# Reading a Nanobody Interface: What Suits the Helices of a DUF2789 Protein

The surface covered here is mostly helical. Greasy side chains form its middle, and several glutamates stand around them, so a binder has to satisfy both oil and negative charge. The target is a DUF2789 domain-containing protein from BD1-7 clade bacterium, and the binder is a nanobody, a single antibody domain that makes contact through three loops (CDR1 to CDR3) and some framework residues.

Target sequence: MYMAPITVETLFMQLGLPHSETDIARFIESHRLMKTEHLANAPFWSDAQRAFIRDAWQEDADWVQVIDELDAHLHG

Starting binder, the first parent sequence: DVQLVESGGGLVQPGGSLRLSCAASESDFSRSIMAWYRQGPGEQRELVAVIFSRGSAGYADSVKGRFTISRDNAKNMVYLLMSNLRPEDTAVYYCNRILGGPWGQGTQVTVSS

Here is the predicted structure of the unmutated complex.
Amino acid sequence: MYMAPITVETLFMQLGLPHSETDIARFIESHRLMKTEHLANAPFWSDAQRAFIRDAWQEDADWVQVIDELDAHLHG
Amino acid sequence: DVQLVESGGGLVQPGGSLRLSCAASESDFSRSIMAWYRQGPGEQRELVAVIFSRGSAGYADSVKGRFTISRDNAKNMVYLLMSNLRPEDTAVYYCNRILGGPWGQGTQVTVSS
Repeated sequence: MYMAPITVETLFMQLGLPHSETDIARFIESHRLMKTEHLANAPFWSDAQRAFIRDAWQEDADWVQVIDELDAHLHG
Repeated sequence: DVQLVESGGGLVQPGGSLRLSCAASESDFSRSIMAWYRQGPGEQRELVAVIFSRGSAGYADSVKGRFTISRDNAKNMVYLLMSNLRPEDTAVYYCNRILGGPWGQGTQVTVSS
């Protein structure tokens, strides 16, 4: 079973995105969410990425923490 | 929300070293992603280094191997150790949280040729 630590970096890797620390910082700077938007519904995900985020958020407490962390960062 | 005070800049010869400090006011600093930026004369502010809440760090290619970012969550401090400084490192250096609020005054670093 997948055993690597669940972090924002591993989330980006699972989403098929550049996942270095500077890549993630630049992503956050360019993808600010409006107060009423949640990460799981953000328009910049592909359909596959959004499905992964929604499924992981619903099914896995460790992913919930990471997804909530990223959501907070995107809201500034 | 967060007040930021940069310090530690100065005049240094090429090849020299400086350690910059950033004092952040009380907030949820320990959960923040903190970064150093710099702005040279007539240039846009650019990301130099970033440090995540648990300590993993990233660097712009132009400074990789020469600069080290660190944080002390107990003291709400971020540091930038700059080594092997070059004239092109001359800039005002700012710290901030990623997507942070107002910028501080910054600290001037001048590398004289």

Residues are numbered sequentially along each chain shown. On the target, Val8, Ile24, Ala25, Ile28 and Leu70 supply the greasy patches, while Glu9, Glu21, Glu29 and Glu69 supply the charge. In the starting binder, Ile33 (CDR1) rests on target His73, Val50 and Phe52 (CDR2) cover the region around Glu21, and Ile98 and Leu99 (CDR3) lie along Ile28 and Glu29.

Structures and outcomes alike are computed, so every statement about binding below is a model's prediction, not a laboratory finding.

## Design 1: G58Y

Gain, loss or no change from G58Y, in CDR2?

A large loss is predicted, and the parent sequence stays. Gly58 only grazes target Glu21 and Thr22. With tyrosine there, the model finds no dependable placement for the binder, so no new contacts can be described. A likely reason is bulk: a large ring replaces a residue with no side chain.

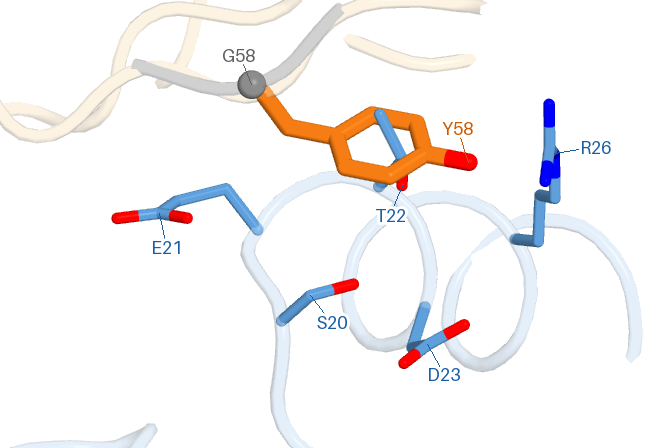
Close-up of G58Y laid onto the earlier design's pose, with the old side chain gray, the new one orange and target residues, including Glu21 and Thr22, blue. Dashes in these pictures mark polar contacts in a single prediction; the text counts only contacts that most of the models share.

## Design 2: I33A with L99T

How does a binder carrying both I33A (CDR1) and L99T (CDR3) bind the target compared with the parent sequence?

It is predicted to bind far more weakly, so the parent sequence is kept. Ile33 sits against target His73, and Leu99 reaches Ile28, Glu29, Arg32, Leu74 and Gly76. After the change the modelled pose is unreliable. Trimming greasy surface at Ile33 may contribute, but the pair does not show how the loss divides.

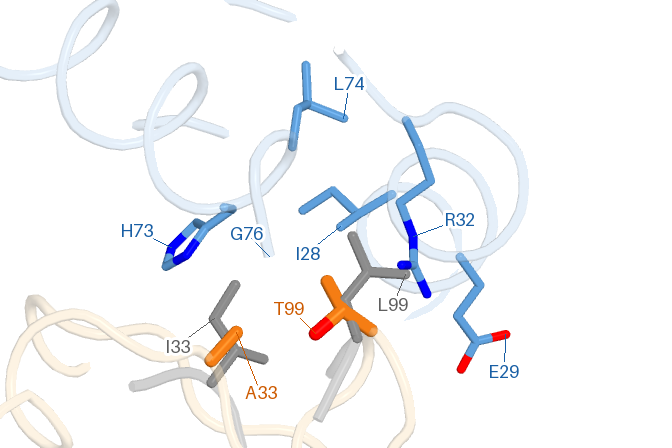
Close-up of I33A and L99T, with target residues including Ile28, Arg32, His73 and Leu74.

## Design 3: L99G

Would L99G, in CDR3, be expected to raise or lower binding to the target?

Raise it, according to the model, and by a plain margin; this becomes the parent sequence. Oddly, contact shrinks. Leu99 covers five target residues, whereas Gly99 only brushes Glu29, Arg32 and Gly76. The contacts do not explain the gain. They do suggest that the leucine's broad coverage is worth less than it looks.

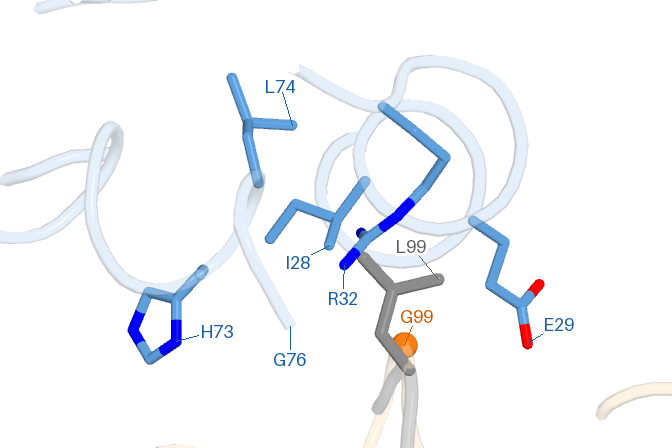
Close-up of L99G, with target residues including Ile28, Glu29, Arg32 and Leu74.

## Design 4: I33W with S56D

Would the binder bind better or worse after I33W (CDR1) and S56D (CDR2) together?

Far better, by prediction, and the double change is carried forward. Ile33 touches only target His73. Trp33 spreads over Val8, Ile28, Glu69, Leu70 and His73, and also hydrogen-bonds to Glu69. Ser56 rests on Glu21, while Asp56 lies near Glu9, where two negative charges should not attract. Nearby, binder Ser53 gains a hydrogen bond to Glu69. Tryptophan's large, partly polar ring plausibly suits this mixed surface, though the pair alone cannot assign the credit.

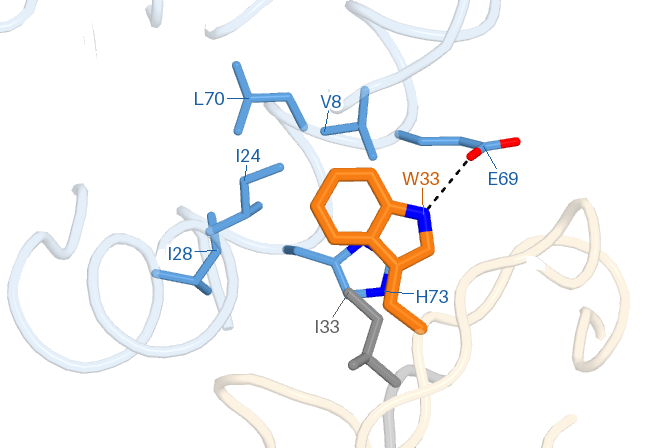
Close-up of I33W, with target residues including Val8, Ile28, Glu69, Leu70 and His73.

## Design 5: S53I with I98M

Does the binder bind the target better with S53I (CDR2) and I98M (CDR3)?

No, far worse in the model's estimate, and the pair is dropped. In the parent sequence, Ser53 hydrogen-bonds to target Glu69, and Ile98 packs against Ala25 and Ile28. The variant has no trustworthy pose. Isoleucine cannot replace serine's side-chain hydrogen bond, which may be part of the problem; the share due to methionine is unknown.

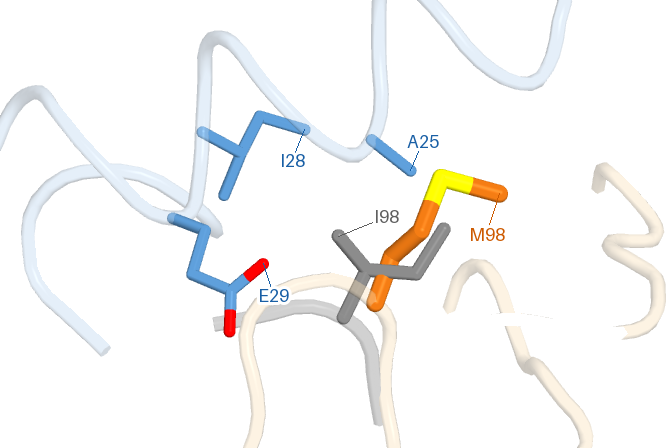
Close-up of I98M, with target residues Ala25, Ile28 and Glu29.

## Design 6: A57P

Gain, loss or no change from A57P, in CDR2?

Essentially no change is predicted, and the parent sequence stays. Ala57 and Pro57 both make only light contact with target Glu21. Neighboring Asp56 loses its contact with Glu9, apparently at no cost. That is reasonable if two negative charges side by side contribute little attraction.

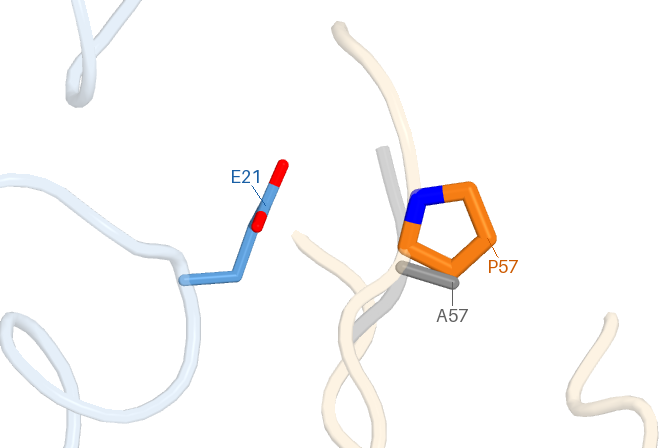
Close-up of A57P, with target residue Glu21.

## Design 7: G58S

How does the G58S variant, changed in CDR2, bind the target compared with the parent sequence?

More weakly, the model predicts, so it is not adopted. Ser58 still only skims target Glu21, but its surroundings shift: binder Tyr37 loses its hydrogen bond to Glu29, and Phe52 loses its contact with Glu21. Even a small side chain may be too much here, which also fits the result for tyrosine.

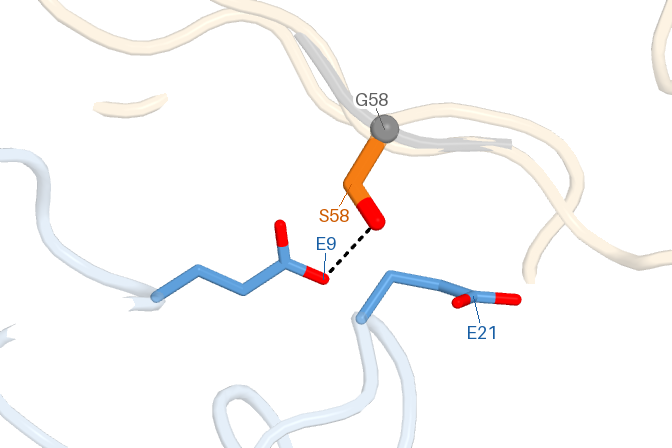
Close-up of G58S, with the old binder laid onto the new pose and target residues Glu9 and Glu21.

## Design 8: W33I

Would W33I, which restores isoleucine in CDR1, be expected to raise or lower binding?

Lower it, and by a large predicted margin; the parent sequence keeps Trp33. Ile33 holds on to target His73 but gives up Val8, Ile28, Glu69 and Leu70, along with both hydrogen bonds. Binder Ser53 also loses its bond to Glu69. Because Asp56 is still present, this design isolates tryptophan's value: isoleucine is smaller and has no side-chain group for hydrogen bonding.

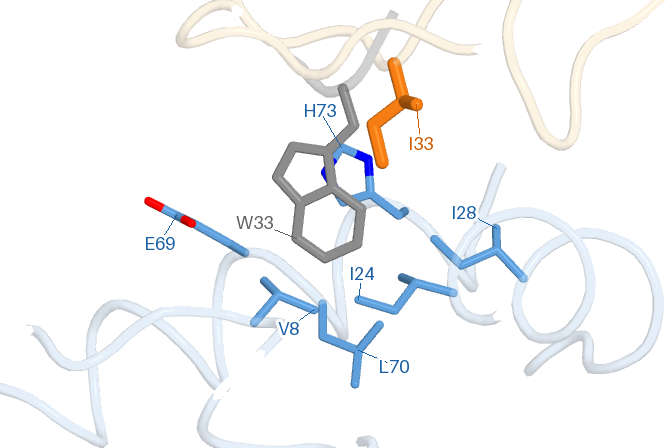
Close-up of W33I, with target residues including Val8, Ile28, Glu69, Leu70 and His73.

## Design 9: R31H

Would the binder bind better or worse after R31H, in CDR1?

Neither; the prediction is about level, and the parent sequence stays. Arg31 lies against target Glu69, and His31 does the same. Both are polar side chains that can sit beside a glutamate, which may be why the exchange matters so little.

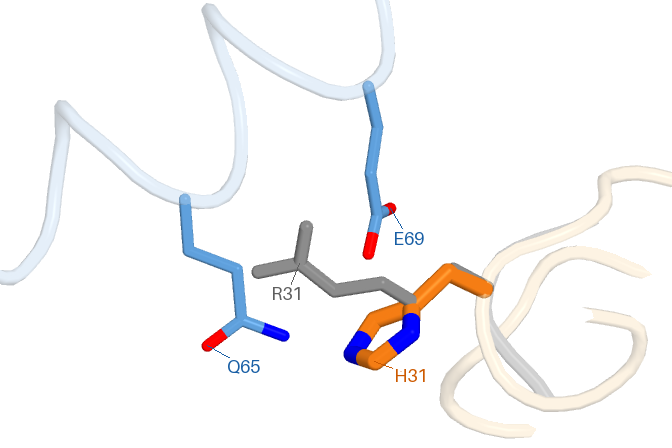
Close-up of R31H, with target residues Gln65 and Glu69.

## Design 10: Y59Q

Does the binder bind the target better with Y59Q, at the end of CDR2?

No, about the same by prediction, so nothing is carried forward. Tyr59 and Gln59 each make only slight contact with target Thr22. Small rearrangements nearby, including a new contact between binder Val50 and Thr22, leave the ranking level. The position seems to lie at the margin of the interface.

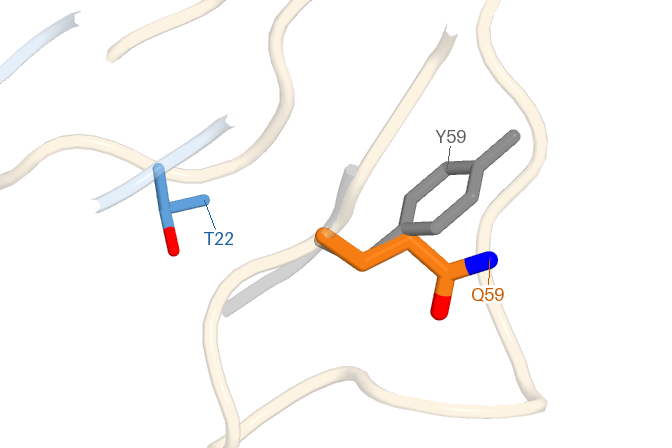
Close-up of Y59Q, with target residue Thr22.

## Design 11: S53R

Gain, loss or no change from S53R, in CDR2?

A loss is predicted, and Ser53 remains. This may surprise, since Arg53 forms a salt bridge with target Glu69 in place of serine's hydrogen bond. However, binder Arg31 loses its own contact with Glu69, and Arg54 loses a hydrogen bond to the backbone of Ile6. Two arginines probably compete for one glutamate, so the new charge replaces contacts rather than adding to them.

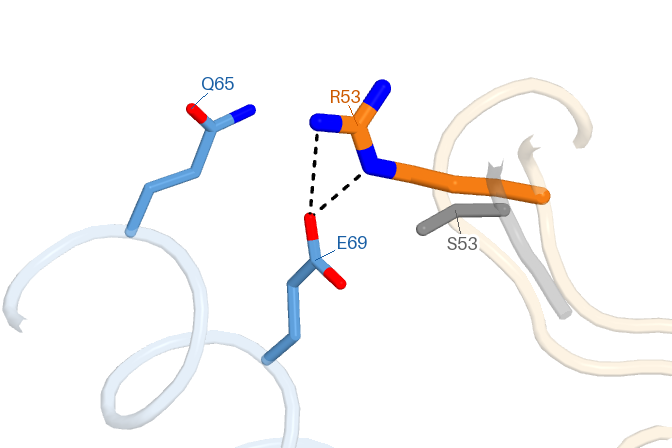
Close-up of S53R, with target residues Gln65 and Glu69.

## Design 12: F52L

How does the F52L variant, changed in CDR2, bind the target compared with the parent sequence?

It is predicted to bind more tightly, and it becomes the parent sequence. Phe52 packs on target Val8, Glu21 and Ile24; Leu52 packs on Glu9 and Glu21. Meanwhile binder Trp33 gains Ile24, Val50 gains Thr22 and Arg54 gains Thr7. The smaller leucine may leave its neighbors room to settle.

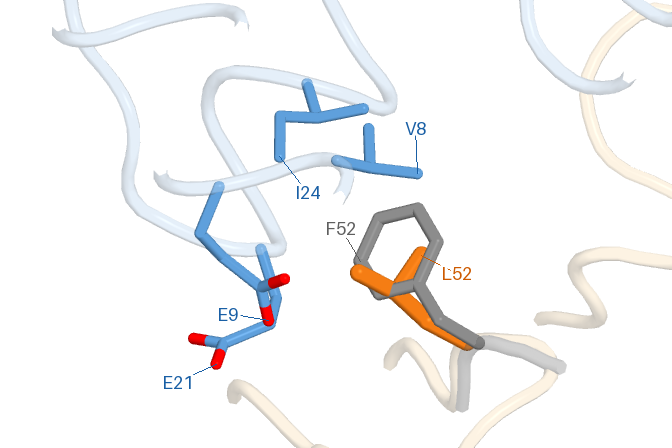
Close-up of F52L, with target residues Val8, Glu9, Glu21 and Ile24.

## Design 13: W33A

Would W33A, in CDR1, be expected to raise or lower binding to the target?

Lower it, by a wide predicted margin, so Trp33 stays. In the parent sequence it covers target Val8, Ile24, Ile28, Glu69, Leu70 and His73. With alanine, no convincing pose emerges. Alanine is too small to cover that area and has no side-chain hydrogen bond to offer.

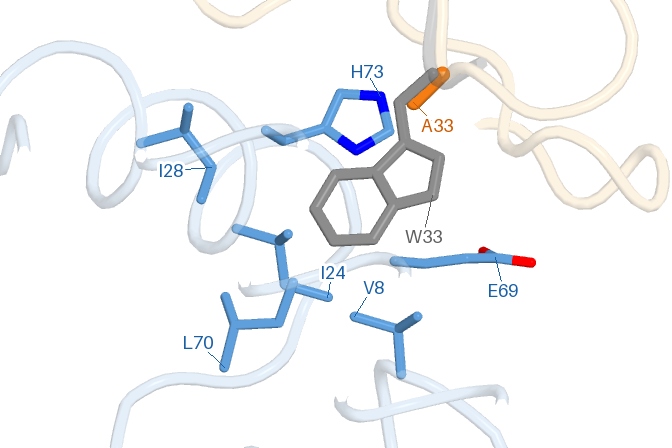
Close-up of W33A laid onto the earlier design's pose, with target residues including Val8, Ile24, Glu69 and His73.

## Design 14: R31W with G99E

Would the binder bind better or worse after R31W (CDR1) and G99E (CDR3)?

Far worse, the model suggests, and the parent sequence is retained. Arg31 packs on target Gln65 and Glu69, while Gly99 hydrogen-bonds to Arg32 through its backbone. The variant's placement is too uncertain to read. Glutamate near Arg32 looks attractive on charge alone, so the contacts do not explain the failure, nor which change is to blame.

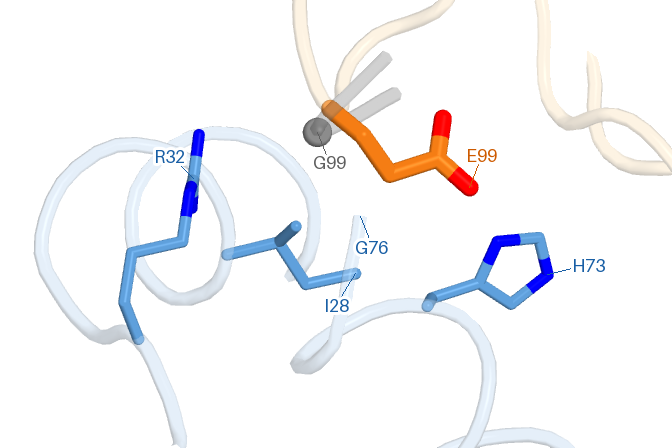
Close-up of G99E, with target residues Ile28, Arg32, His73 and Gly76.

## Design 15: S53F

Does the binder bind the target better with S53F, in CDR2?

No, far worse by prediction, and Ser53 is kept. Phe53 still rests on target Glu69 but cannot hydrogen-bond to it through its side chain. Binder Trp33 loses its hydrogen bond to Glu69 as well, and Arg31 loses its contact there. A greasy ring is probably a poor partner for a charged glutamate.

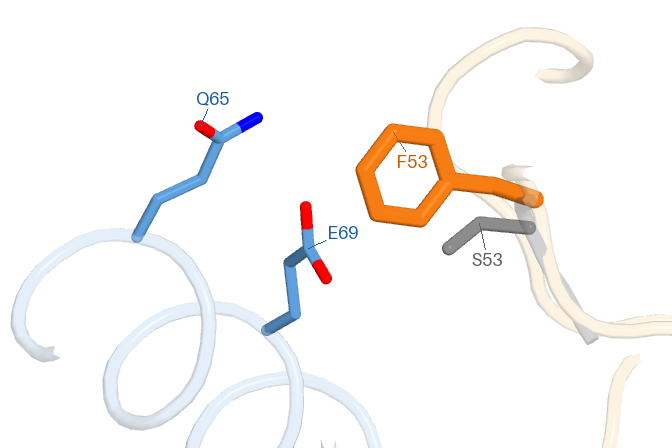
Close-up of S53F, with target residues Gln65 and Glu69.

## Design 16: G99R with G100F

Gain, loss or no change from G99R and G100F, neighbors in CDR3?

A large loss is predicted, and both glycines remain. Arg99 packs on target Arg32, placing two positive charges close together, and the backbone hydrogen bond from Gly99 disappears. Position 100 has no steady contact before or after. Charge repulsion is a plausible factor, but the effect of Phe100 cannot be separated.

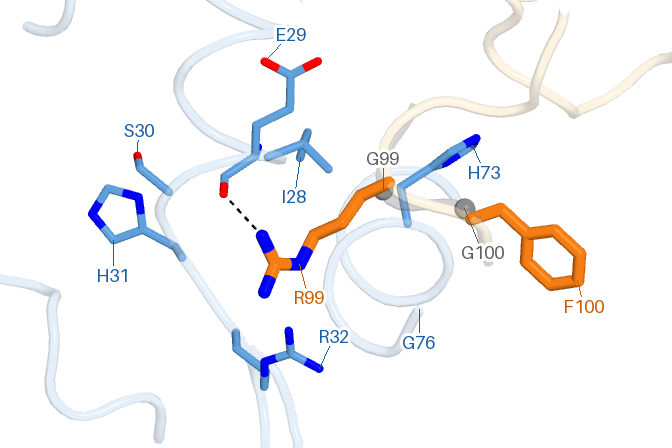
Close-up of G99R and G100F, with target residues including Ile28, Glu29, Arg32 and His73.

## Design 17: Y59S

How does the Y59S variant, changed in CDR2, bind the target compared with the parent sequence?

Much as the parent does, by prediction, so no change is adopted. Ser59, like Tyr59, barely reaches target Thr22. Binder Leu47 and Val50 pick up contacts with Ala25 without a visible benefit. As with glutamine, a side chain touching so little has little to lose.

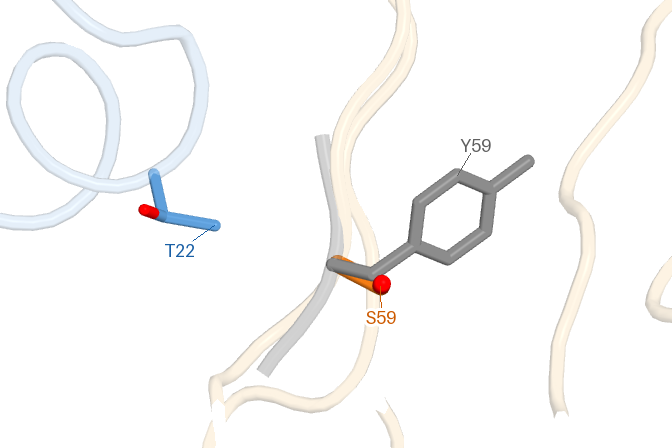
Close-up of Y59S, with target residue Thr22.

## Design 18: V50K with R97N

Would V50K (CDR2) and R97N (CDR3) be expected to raise or lower binding to the target?

Lower it, and far so in the model's view; the parent sequence stands. Val50 packs on target Glu21 and Thr22. Arg97 packs on His73 and hydrogen-bonds to the backbone of Ala72 and Gly76. No firm pose survives the double change. Asparagine is shorter than arginine and may not reach those partners, but the part played by Lys50 is unresolved.

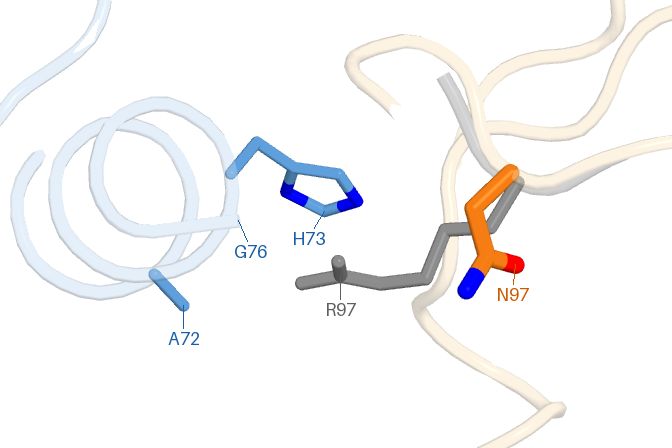
Close-up of R97N laid onto the earlier design's pose, with target residues Ala72, His73 and Gly76.

## What this target wants from a binder

The best design overall is Design 12, which differs from the start by I33W, F52L, S56D and L99G. It is predicted to bind far better than the starting binder.

Final binder: DVQLVESGGGLVQPGGSLRLSCAASESDFSRSWMAWYRQGPGEQRELVAVILSRGDAGYADSVKGRFTISRDNAKNMVYLLMSNLRPEDTAVYYCNRIGGGPWGQGTQVTVSS

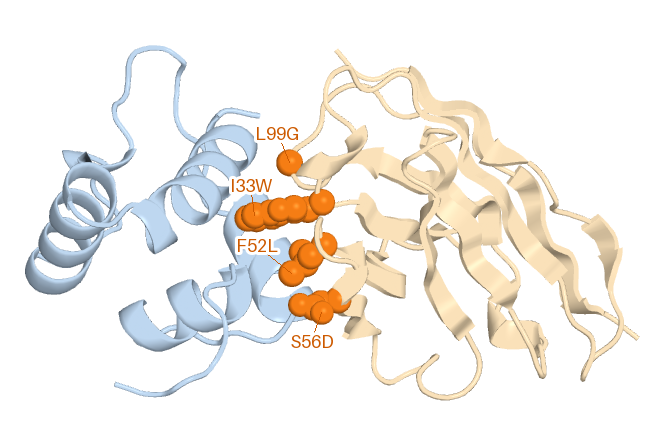
The whole final complex, target pale blue and binder pale orange, with the side chains that differ from the start shown as orange spheres.

The predictions favor a large aromatic at position 33, above all tryptophan, which covers the target's greasy patch and hydrogen-bonds to Glu69. Isoleucine and alanine both fall far short of it. Position 53 favors a small polar residue: serine outranks arginine and phenylalanine there, and isoleucine failed in a pair. At 52, leucine is preferred to phenylalanine.

Position 58 favors glycine, since both serine and tyrosine cost binding. Position 99 favors glycine over leucine; threonine, glutamate and arginine did poorly there, but always alongside another change. Keeping Val50, Arg97 and Ile98 is prudent, though their replacements were tested only in pairs. Asp56 arrived with Trp33 and was never tested alone, so its value remains open.

Positions 31, 57 and 59 tolerate some exchange: histidine at 31, proline at 57, and glutamine or serine at 59 change little. The broader caution is to avoid bulk where the loop is tight, greasy side chains facing Glu69, and judging a substitution by its contacts alone: Arg53 gains a salt bridge and ranks lower, while Gly99 gives up contact and ranks higher.